User: The target is an (R)-hydratase from Pseudomonadota.

Target sequence: MEAEKLQNIHPVTFFEDLREGMSAEYTRLVTQQEIEMFAELTGDKNPIHLDPSFAEKSIFKTRIAHGMLIGSFISTVIGTRMPGPGCIYLSQSLNFMSPARAGEKVTAMAQVMELHPKKYRATFKTVCKVNTRILLDGTALIQVPSRKLHAEK

Starting minibinder: MRLVDRYSDEEVREIVREFIDEVYAAFGLEAPDLDLSPRNARFYFNFFDSDKDFARAFREFLERRAARQ

This is the structural model for those sequences.
Amino acid sequence: MEAEKLQNIHPVTFFEDLREGMSAEYTRLVTQQEIEMFAELTGDKNPIHLDPSFAEKSIFKTRIAHGMLIGSFISTVIGTRMPGPGCIYLSQSLNFMSPARAGEKVTAMAQVMELHPKKYRATFKTVCKVNTRILLDGTALIQVPSRKLHAEK
Amino acid sequence: MRLVDRYSDEEVREIVREFIDEVYAAFGLEAPDLDLSPRNARFYFNFFDSDKDFARAFREFLERRAARQ
Repeated sequence: MEAEKLQNIHPVTFFEDLREGMSAEYTRLVTQQEIEMFAELTGDKNPIHLDPSFAEKSIFKTRIAHGMLIGSFISTVIGTRMPGPGCIYLSQSLNFMSPARAGEKVTAMAQVMELHPKKYRATFKTVCKVNTRILLDGTALIQVPSRKLHAEK
Repeated sequence: MRLVDRYSDEEVREIVREFIDEVYAAFGLEAPDLDLSPRNARFYFNFFDSDKDFARAFREFLERRAARQ
């Protein structure tokens, strides 16, 4: 009863519900205020993100968002969309290819690439983009709740 | 059957590489150096074929590519 009631309040995608190719996404407008908040929260105050004069002299010509801020939106997809609540993040690779700037709408997406039934884990292909510009990609390994393990409680 | 299944691994890699180069050239930007191992290349093919921002351009690209062959 408690587990079923909890599932109704916080919908859970179980391992057995996943299929290769299943995907979800999250889109967020990135603002300079949010970049400044991330810098303060994390301590990453590299002037490439914060100082217009420094950034103008760089190869980017403008301030850019932290790559790790953009990568963090993958966590929103995994943790709140698919598989969603109850999963555990085990690993994430990130390949940074192009920066995001304030004013851009970043879309993070995750797609089930491979299912590992022995330990109820799944590998996801993950990508962040702005329109047709790919900002980063990588893979995530996620521990997913199982109906079998859940039912045994 | 997915459209990608009509192509060999080598063709998928070539298509994905050519398409992303064309997209970035239109913006005057250097294209990203994607990992185009067979599994990743097939991922990008399907992503370009289905994504709301890429799909129309990708299908038009495939049509142009087929006409040149």

All structures and binding changes here are a model's predictions for each variant, not measurements.

What happens with lysine in place of Phe48, in the binder's second helix?

Reply: The substitution is expected to hurt badly. Phe48 rests against the target's Ile134, whereas with lysine the model finds no reliable way to dock the binder. A charged group is probably a poor partner for this nonpolar strand residue. The starting design remains the reference.

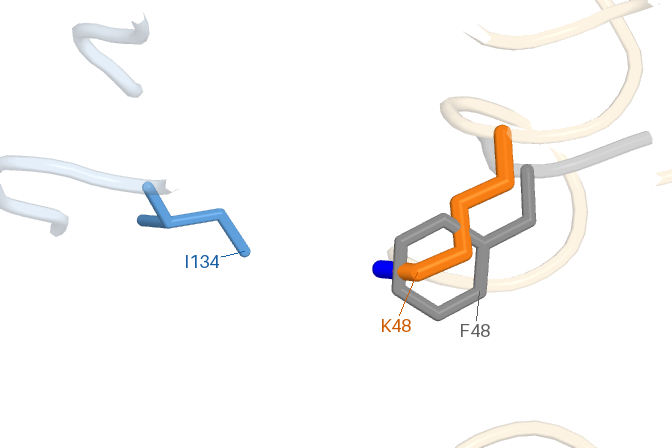
Lysine in place of Phe48 near the target's Ile134, with the old side chain gray, the new one orange and target residues blue. Dashes in these pictures mark polar contacts in a single prediction; the description keeps to bonds found in a majority of the models.

User: What about lysine in place of Arg39, in the second helix, together with arginine in place of Lys52, in the following loop?

Reply: Predicted binding is improved, and this variant becomes the reference. Lys39 keeps arginine's packing against the target's Met113 and its salt bridge to Glu114. Lys52 sits near the target's similarly charged Lys129, while Arg52 pairs with the target's Glu25 instead. Relief of that repulsion may contribute, though neither substitution can be credited alone. The gain comes despite the binder's Tyr24 losing its packing against the target's Arg133.

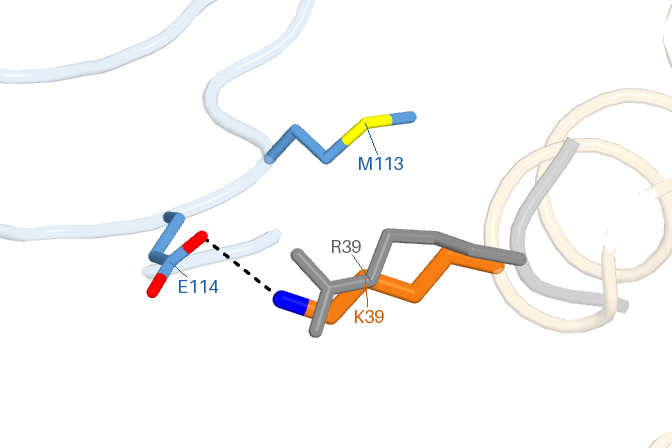
Lysine in place of Arg39, with the target's Met113 and Glu114.

User: And arginine in place of Phe47, in the second helix, with glutamate in place of Asp53, in the loop?

Reply: This variant is far less likely to bind, by the model. In the reference, Phe47 lies against the target's Met109 and Lys129, and Asp53 bridges to Lys129 while touching Asn131. The variant has no dependable placement. Arginine could repel Lys129, and the longer glutamate could misplace its charge, but their effects cannot be separated.

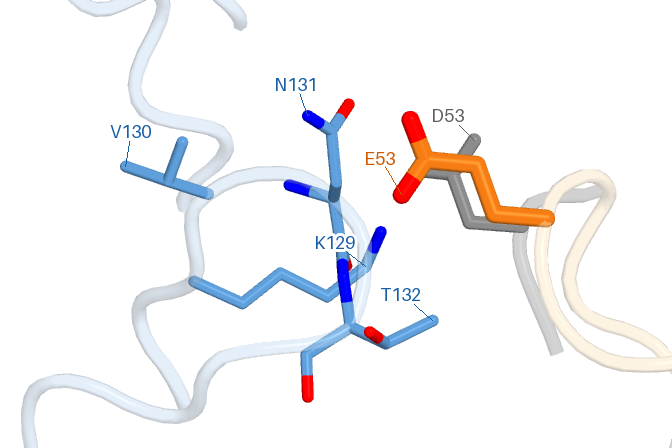
Glutamate in place of Asp53, overlaid on the reference pose, with the target's Lys129, Asn131 and Thr132.

User: How does methionine in place of Ile20, in the first helix, fare?

Reply: It is predicted to bind much more weakly. Ile20 only grazes the target's Ile134, whereas methionine packs against it, and the binder's Lys39 gains a hydrogen bond to the backbone of the target's Met113. These added contacts do not explain the loss, and they show that a fuller interface need not be a better one.

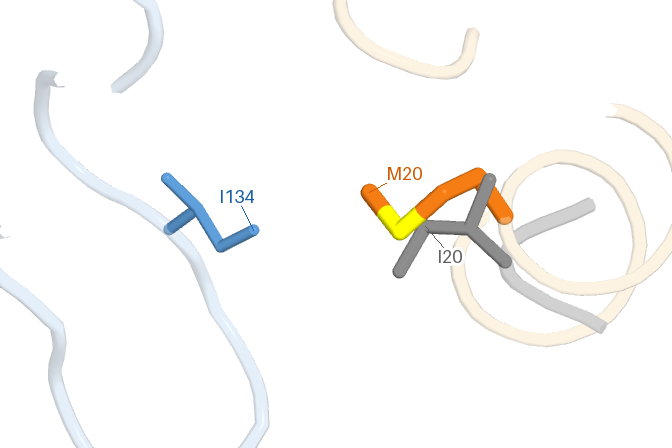
Methionine in place of Ile20, beside the target's Ile134.

User: What does glutamate in place of Asp51, in the loop, do?

Reply: It is predicted to destabilize the complex severely. Asp51 forms a salt bridge with the target's Lys129, and with glutamate the binding arrangement becomes uncertain. Since the charge is unchanged, side-chain length or aspartate's influence on loop shape probably matters too.

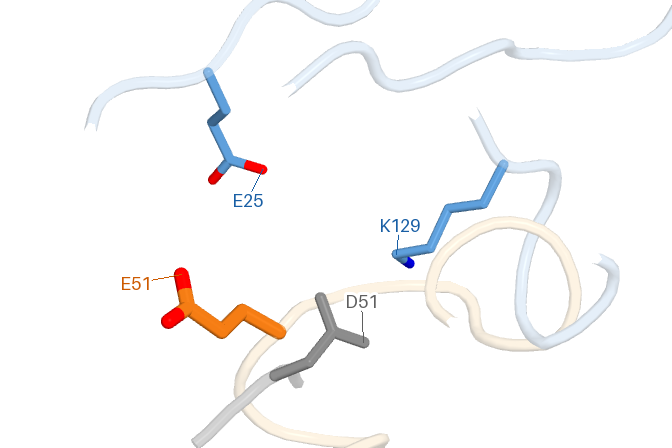
Glutamate in place of Asp51, overlaid on the reference pose, with the target's Glu25 and Lys129.

User: And leucine in place of Ala57, in the third helix?

Reply: Predicted binding is greatly reduced. Ala57 has no consistent contact with the target. Leucine meets the target's Lys5 and Leu6, but with the binder docked differently, so these contacts are not additions to the existing interface. The larger side chain may not fit the reference arrangement.

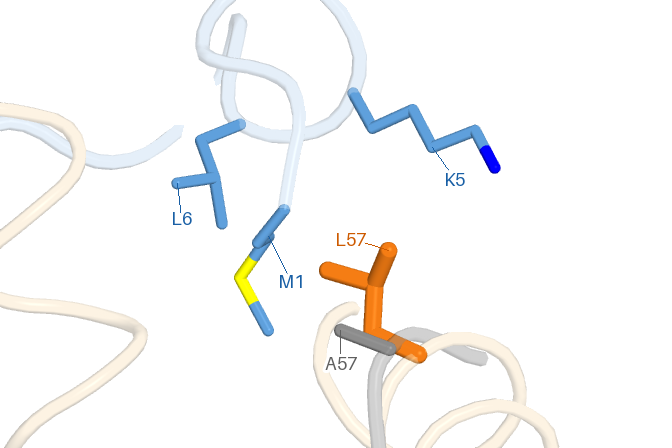
Leucine in place of Ala57, with the old binder overlaid on the new pose and the target's Met1, Lys5 and Leu6.

User: What about valine in place of Phe54, also in the third helix?

Reply: The model makes this variant much less likely to bind. Phe54 leans on Thr132 in a target loop, and the valine variant has no convincing docked position. Shorter and branched near the backbone, valine may fail to fill the ring's space or may suit the helix less well.

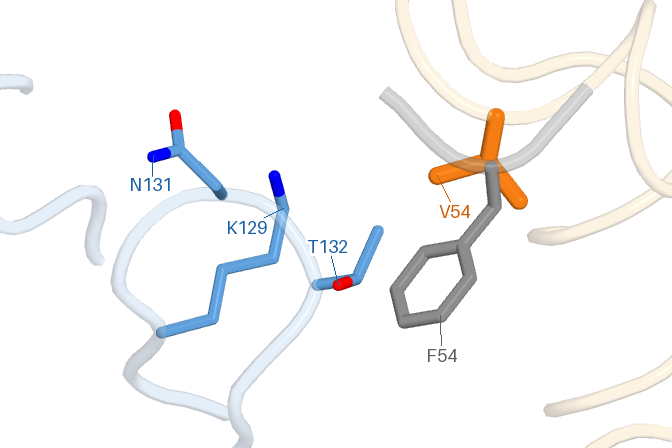
Valine in place of Phe54, overlaid on the reference pose, with the target's Lys129, Asn131 and Thr132.

User: How about tyrosine in place of the loop's Asp51?

Reply: Tyrosine is expected to hurt a great deal. Its bulky, neutral ring cannot reproduce aspartate's salt bridge to the target's Lys129, and the model cannot place the binder with confidence. Both size and lost charge could be responsible.

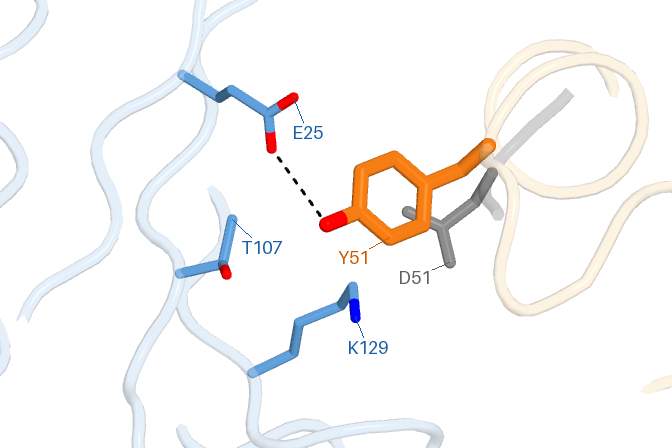
Tyrosine in place of Asp51, with the target's Glu25, Thr107 and Lys129.

User: And glutamine in place of Asp51?

Reply: Predicted binding is sharply reduced here too, with no trustworthy pose. Glutamine can form hydrogen bonds, but it is longer than aspartate and has no charge to offer the target's Lys129. Taken with glutamate and tyrosine, this suggests a need for a short acidic side chain.

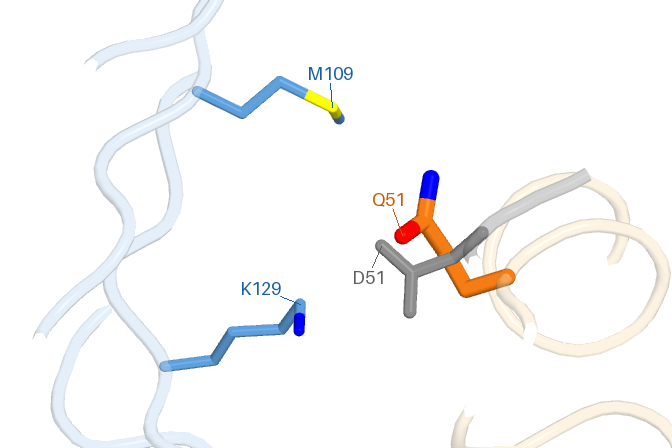
Glutamine in place of Asp51, with the target's Met109 and Lys129.

User: What happens with lysine in place of Phe27, in the first helix, plus glutamate in place of Asp51?

Reply: The pair is predicted to destabilize the complex strongly. The reference has Phe27 brushing the target's Thr132 and Asp51 paired with its Lys129, while the variant's placement is unresolved. Glutamate at 51 is already very unfavorable alone, so this says little about Lys27 except that it provides no rescue.

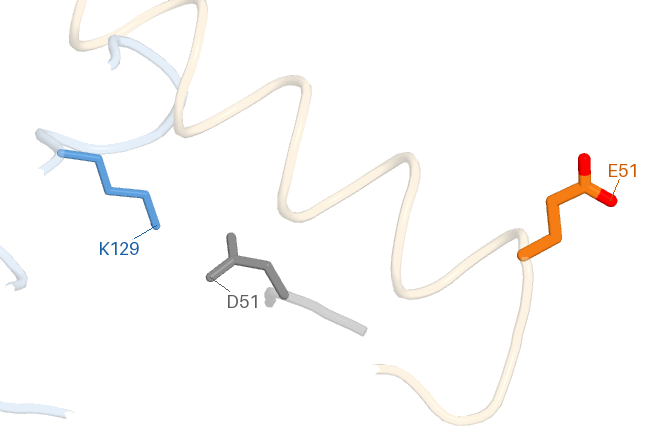
Glutamate in place of Asp51, overlaid on the reference pose, with the target's Lys129.

User: What about leucine in place of Phe27 on its own?

Reply: This variant is predicted to bind far more weakly. Leucine keeps the position hydrophobic, yet the model no longer docks the binder reliably. Phenylalanine's faint contact with the target's Thr132 does not account for so large a change.

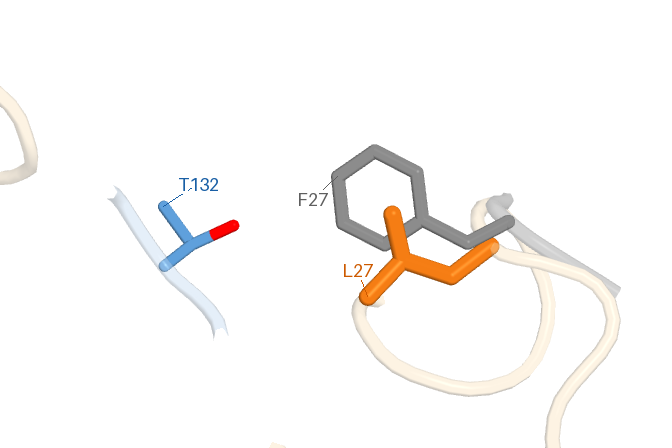
Leucine in place of Phe27, overlaid on the reference pose, with the target's Thr132.

User: And glutamate in place of Phe27?

Reply: Glutamate is expected to help, and this variant becomes the reference, carrying Lys39 and Arg52 with it. The light touch on the target's Thr132 gives way to no lasting target contact, so direct contacts do not explain the gain. An acid might suit the target's basic Lys129 and Arg133 at a distance, but that is conjecture.

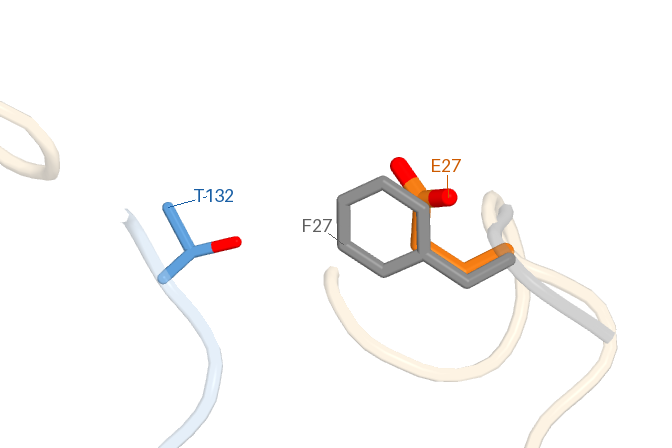
Glutamate in place of Phe27, with the target's Thr132.

User: How does arginine in place of Lys39 fare alongside serine in place of Asp51?

Reply: Predicted binding is heavily reduced. Arg39 preserves lysine's salt bridge to the target's Glu114 and adds packing against Met113. Ser51, however, only skims the target's Lys129, where aspartate makes a salt bridge. The other results at 51 make serine the likelier cause, although this variant does not isolate it.

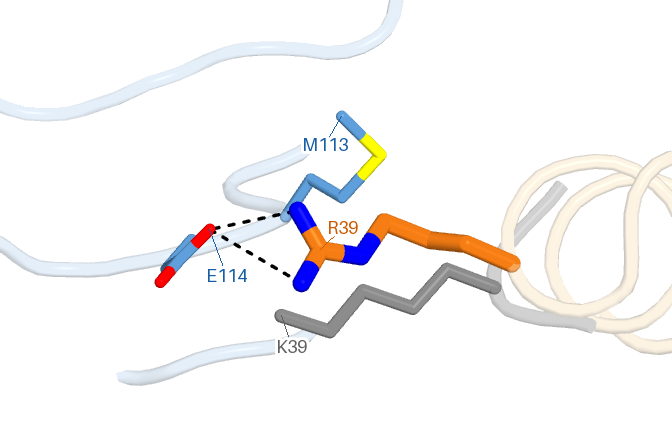
Arginine in place of Lys39, with the target's Met113 and Glu114.

User: What about glutamine in place of Phe43 and tyrosine in place of Phe47, both in the second helix?

Reply: Together they are expected to hurt severely. Phe43 covers Met109, Gln111, Lys125 and Val127 on the target's strands, and Phe47 continues the patch over Met109 and Lys129. The variant yields no credible pose. Methionine, valine and the carbon chains of lysines offer a greasy surface, which may suit neither glutamine nor an added hydroxyl. Either substitution could be responsible.

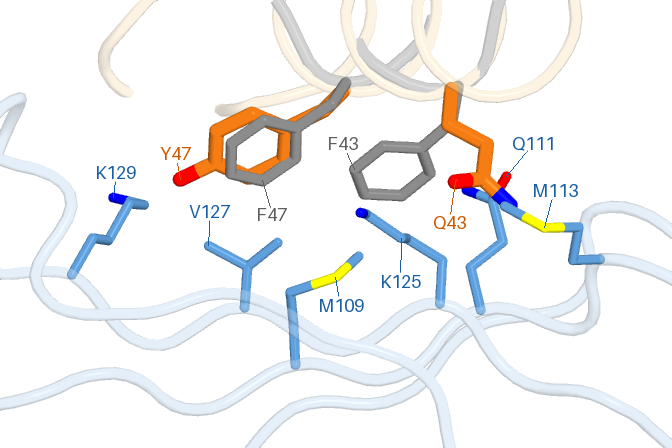
Glutamine in place of Phe43 and tyrosine in place of Phe47, overlaid on the reference pose, with the target's Met109, Gln111, Lys125, Val127 and Lys129.

User: And alanine in place of Asn40, in the same helix?

Reply: By the model, binding becomes far less likely. Asn40 makes only glancing contact with the target's Met113 and Lys125, yet alanine leaves the docking uncertain. Such slight contacts do not explain the result, and asparagine may instead support the binder's local shape.

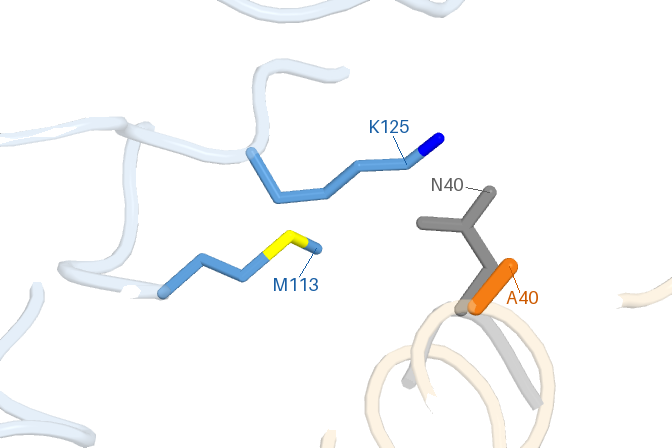
Alanine in place of Asn40, overlaid on the reference pose, with the target's Met113 and Lys125.

User: What does asparagine in place of Tyr44, one helical turn along, do?

Reply: It is predicted to destabilize the complex greatly. Tyr44 lays its ring against the target's Lys125 and Val127 and hydrogen-bonds to Asp137. With asparagine, no well-defined pose emerges. Although polar, it probably lacks both the surface for that packing and the reach for that bond.

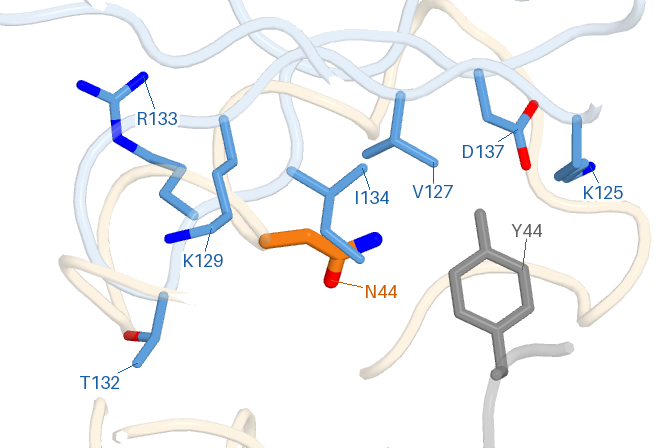
Asparagine in place of Tyr44, overlaid on the reference pose, with the target's Lys125, Val127, Ile134 and Asp137.

User: How about threonine in place of Asn40 with serine in place of Phe54?

Reply: The variant is predicted to bind much more weakly. Thr40 still grazes the target's Lys125 but no longer Met113, and Ser54, like phenylalanine, contacts the target's Thr132. The binder's Phe19, Val23 and Tyr24 gain packing on the target's Thr132, Arg133 and Ser98, respectively, while Lys39 loses its salt bridge to Glu114. This suggests an unfavorable shift across the interface, which cannot be assigned to either substitution alone.

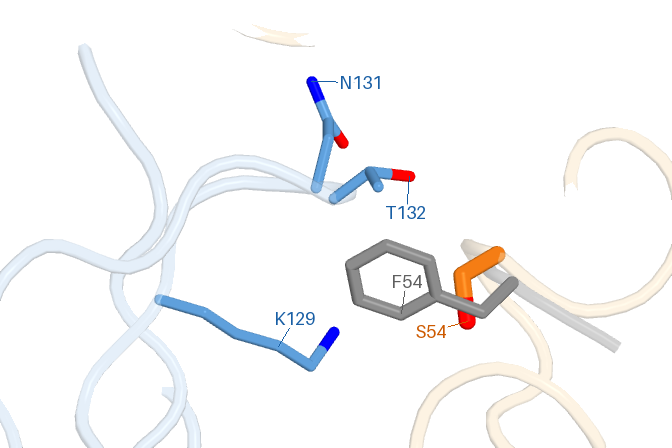
Serine in place of Phe54, with the target's Lys129, Asn131 and Thr132.

User: And alanine in place of Arg52, in the loop?

Reply: Predicted binding is essentially unchanged, and the reference keeps Arg52. Alanine gives up the salt bridge to the target's Glu25 and makes no persistent target contact, so that bridge appears dispensable. The earlier gain may owe more to moving a positive charge away from the target's Lys129, or to the accompanying Lys39.

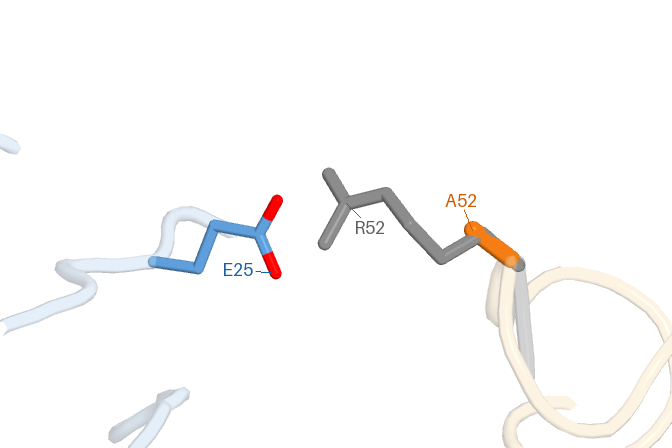
Alanine in place of Arg52, with the target's Glu25.

User: Which design comes out best overall?

Reply: It is the one with glutamate in place of Phe27, lysine in place of Arg39 and arginine in place of Lys52. It is predicted to bind much more tightly than the starting design, with a confidently modelled interface.

Final sequence: MRLVDRYSDEEVREIVREFIDEVYAAEGLEAPDLDLSPKNARFYFNFFDSDRDFARAFREFLERRAARQ

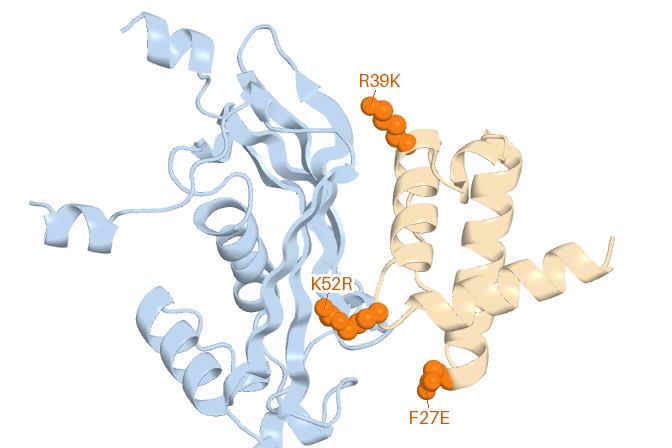
The final complex, with the target pale blue, the binder pale orange and the side chains that differ from the start as orange spheres.

User: What does this target want from a binder?

Reply: The predictions favor an aromatic second helix lying across the target's strands. Phe43 and Phe47 cover the patch around the target's Met109 and Val127, though they are only varied alongside other substitutions, and Tyr44 combines packing with a hydrogen bond to the target's Asp137. Phe48 and Phe54 are also preferred over the replacements tried. The binder's Tyr24 bonds to the backbone of the target's Ile134, and its Pro32 and Leu34 rest on the target's Met97, but their importance is untested.

Around that patch, the predictions favor complementary charges: aspartate specifically at binder position 51, joined by Asp53, against the target's Lys129, and a basic residue at 39 against the target's Glu114. Position 52 accepts arginine or alanine, and 27 does better with glutamate than with phenylalanine or leucine.

They argue against shrinking the aromatic side chains of the second and third helices or making them polar, lengthening or neutralizing Asp51, and enlarging Ala57. Ile20 and Asn40 are also best kept, however little they touch the target.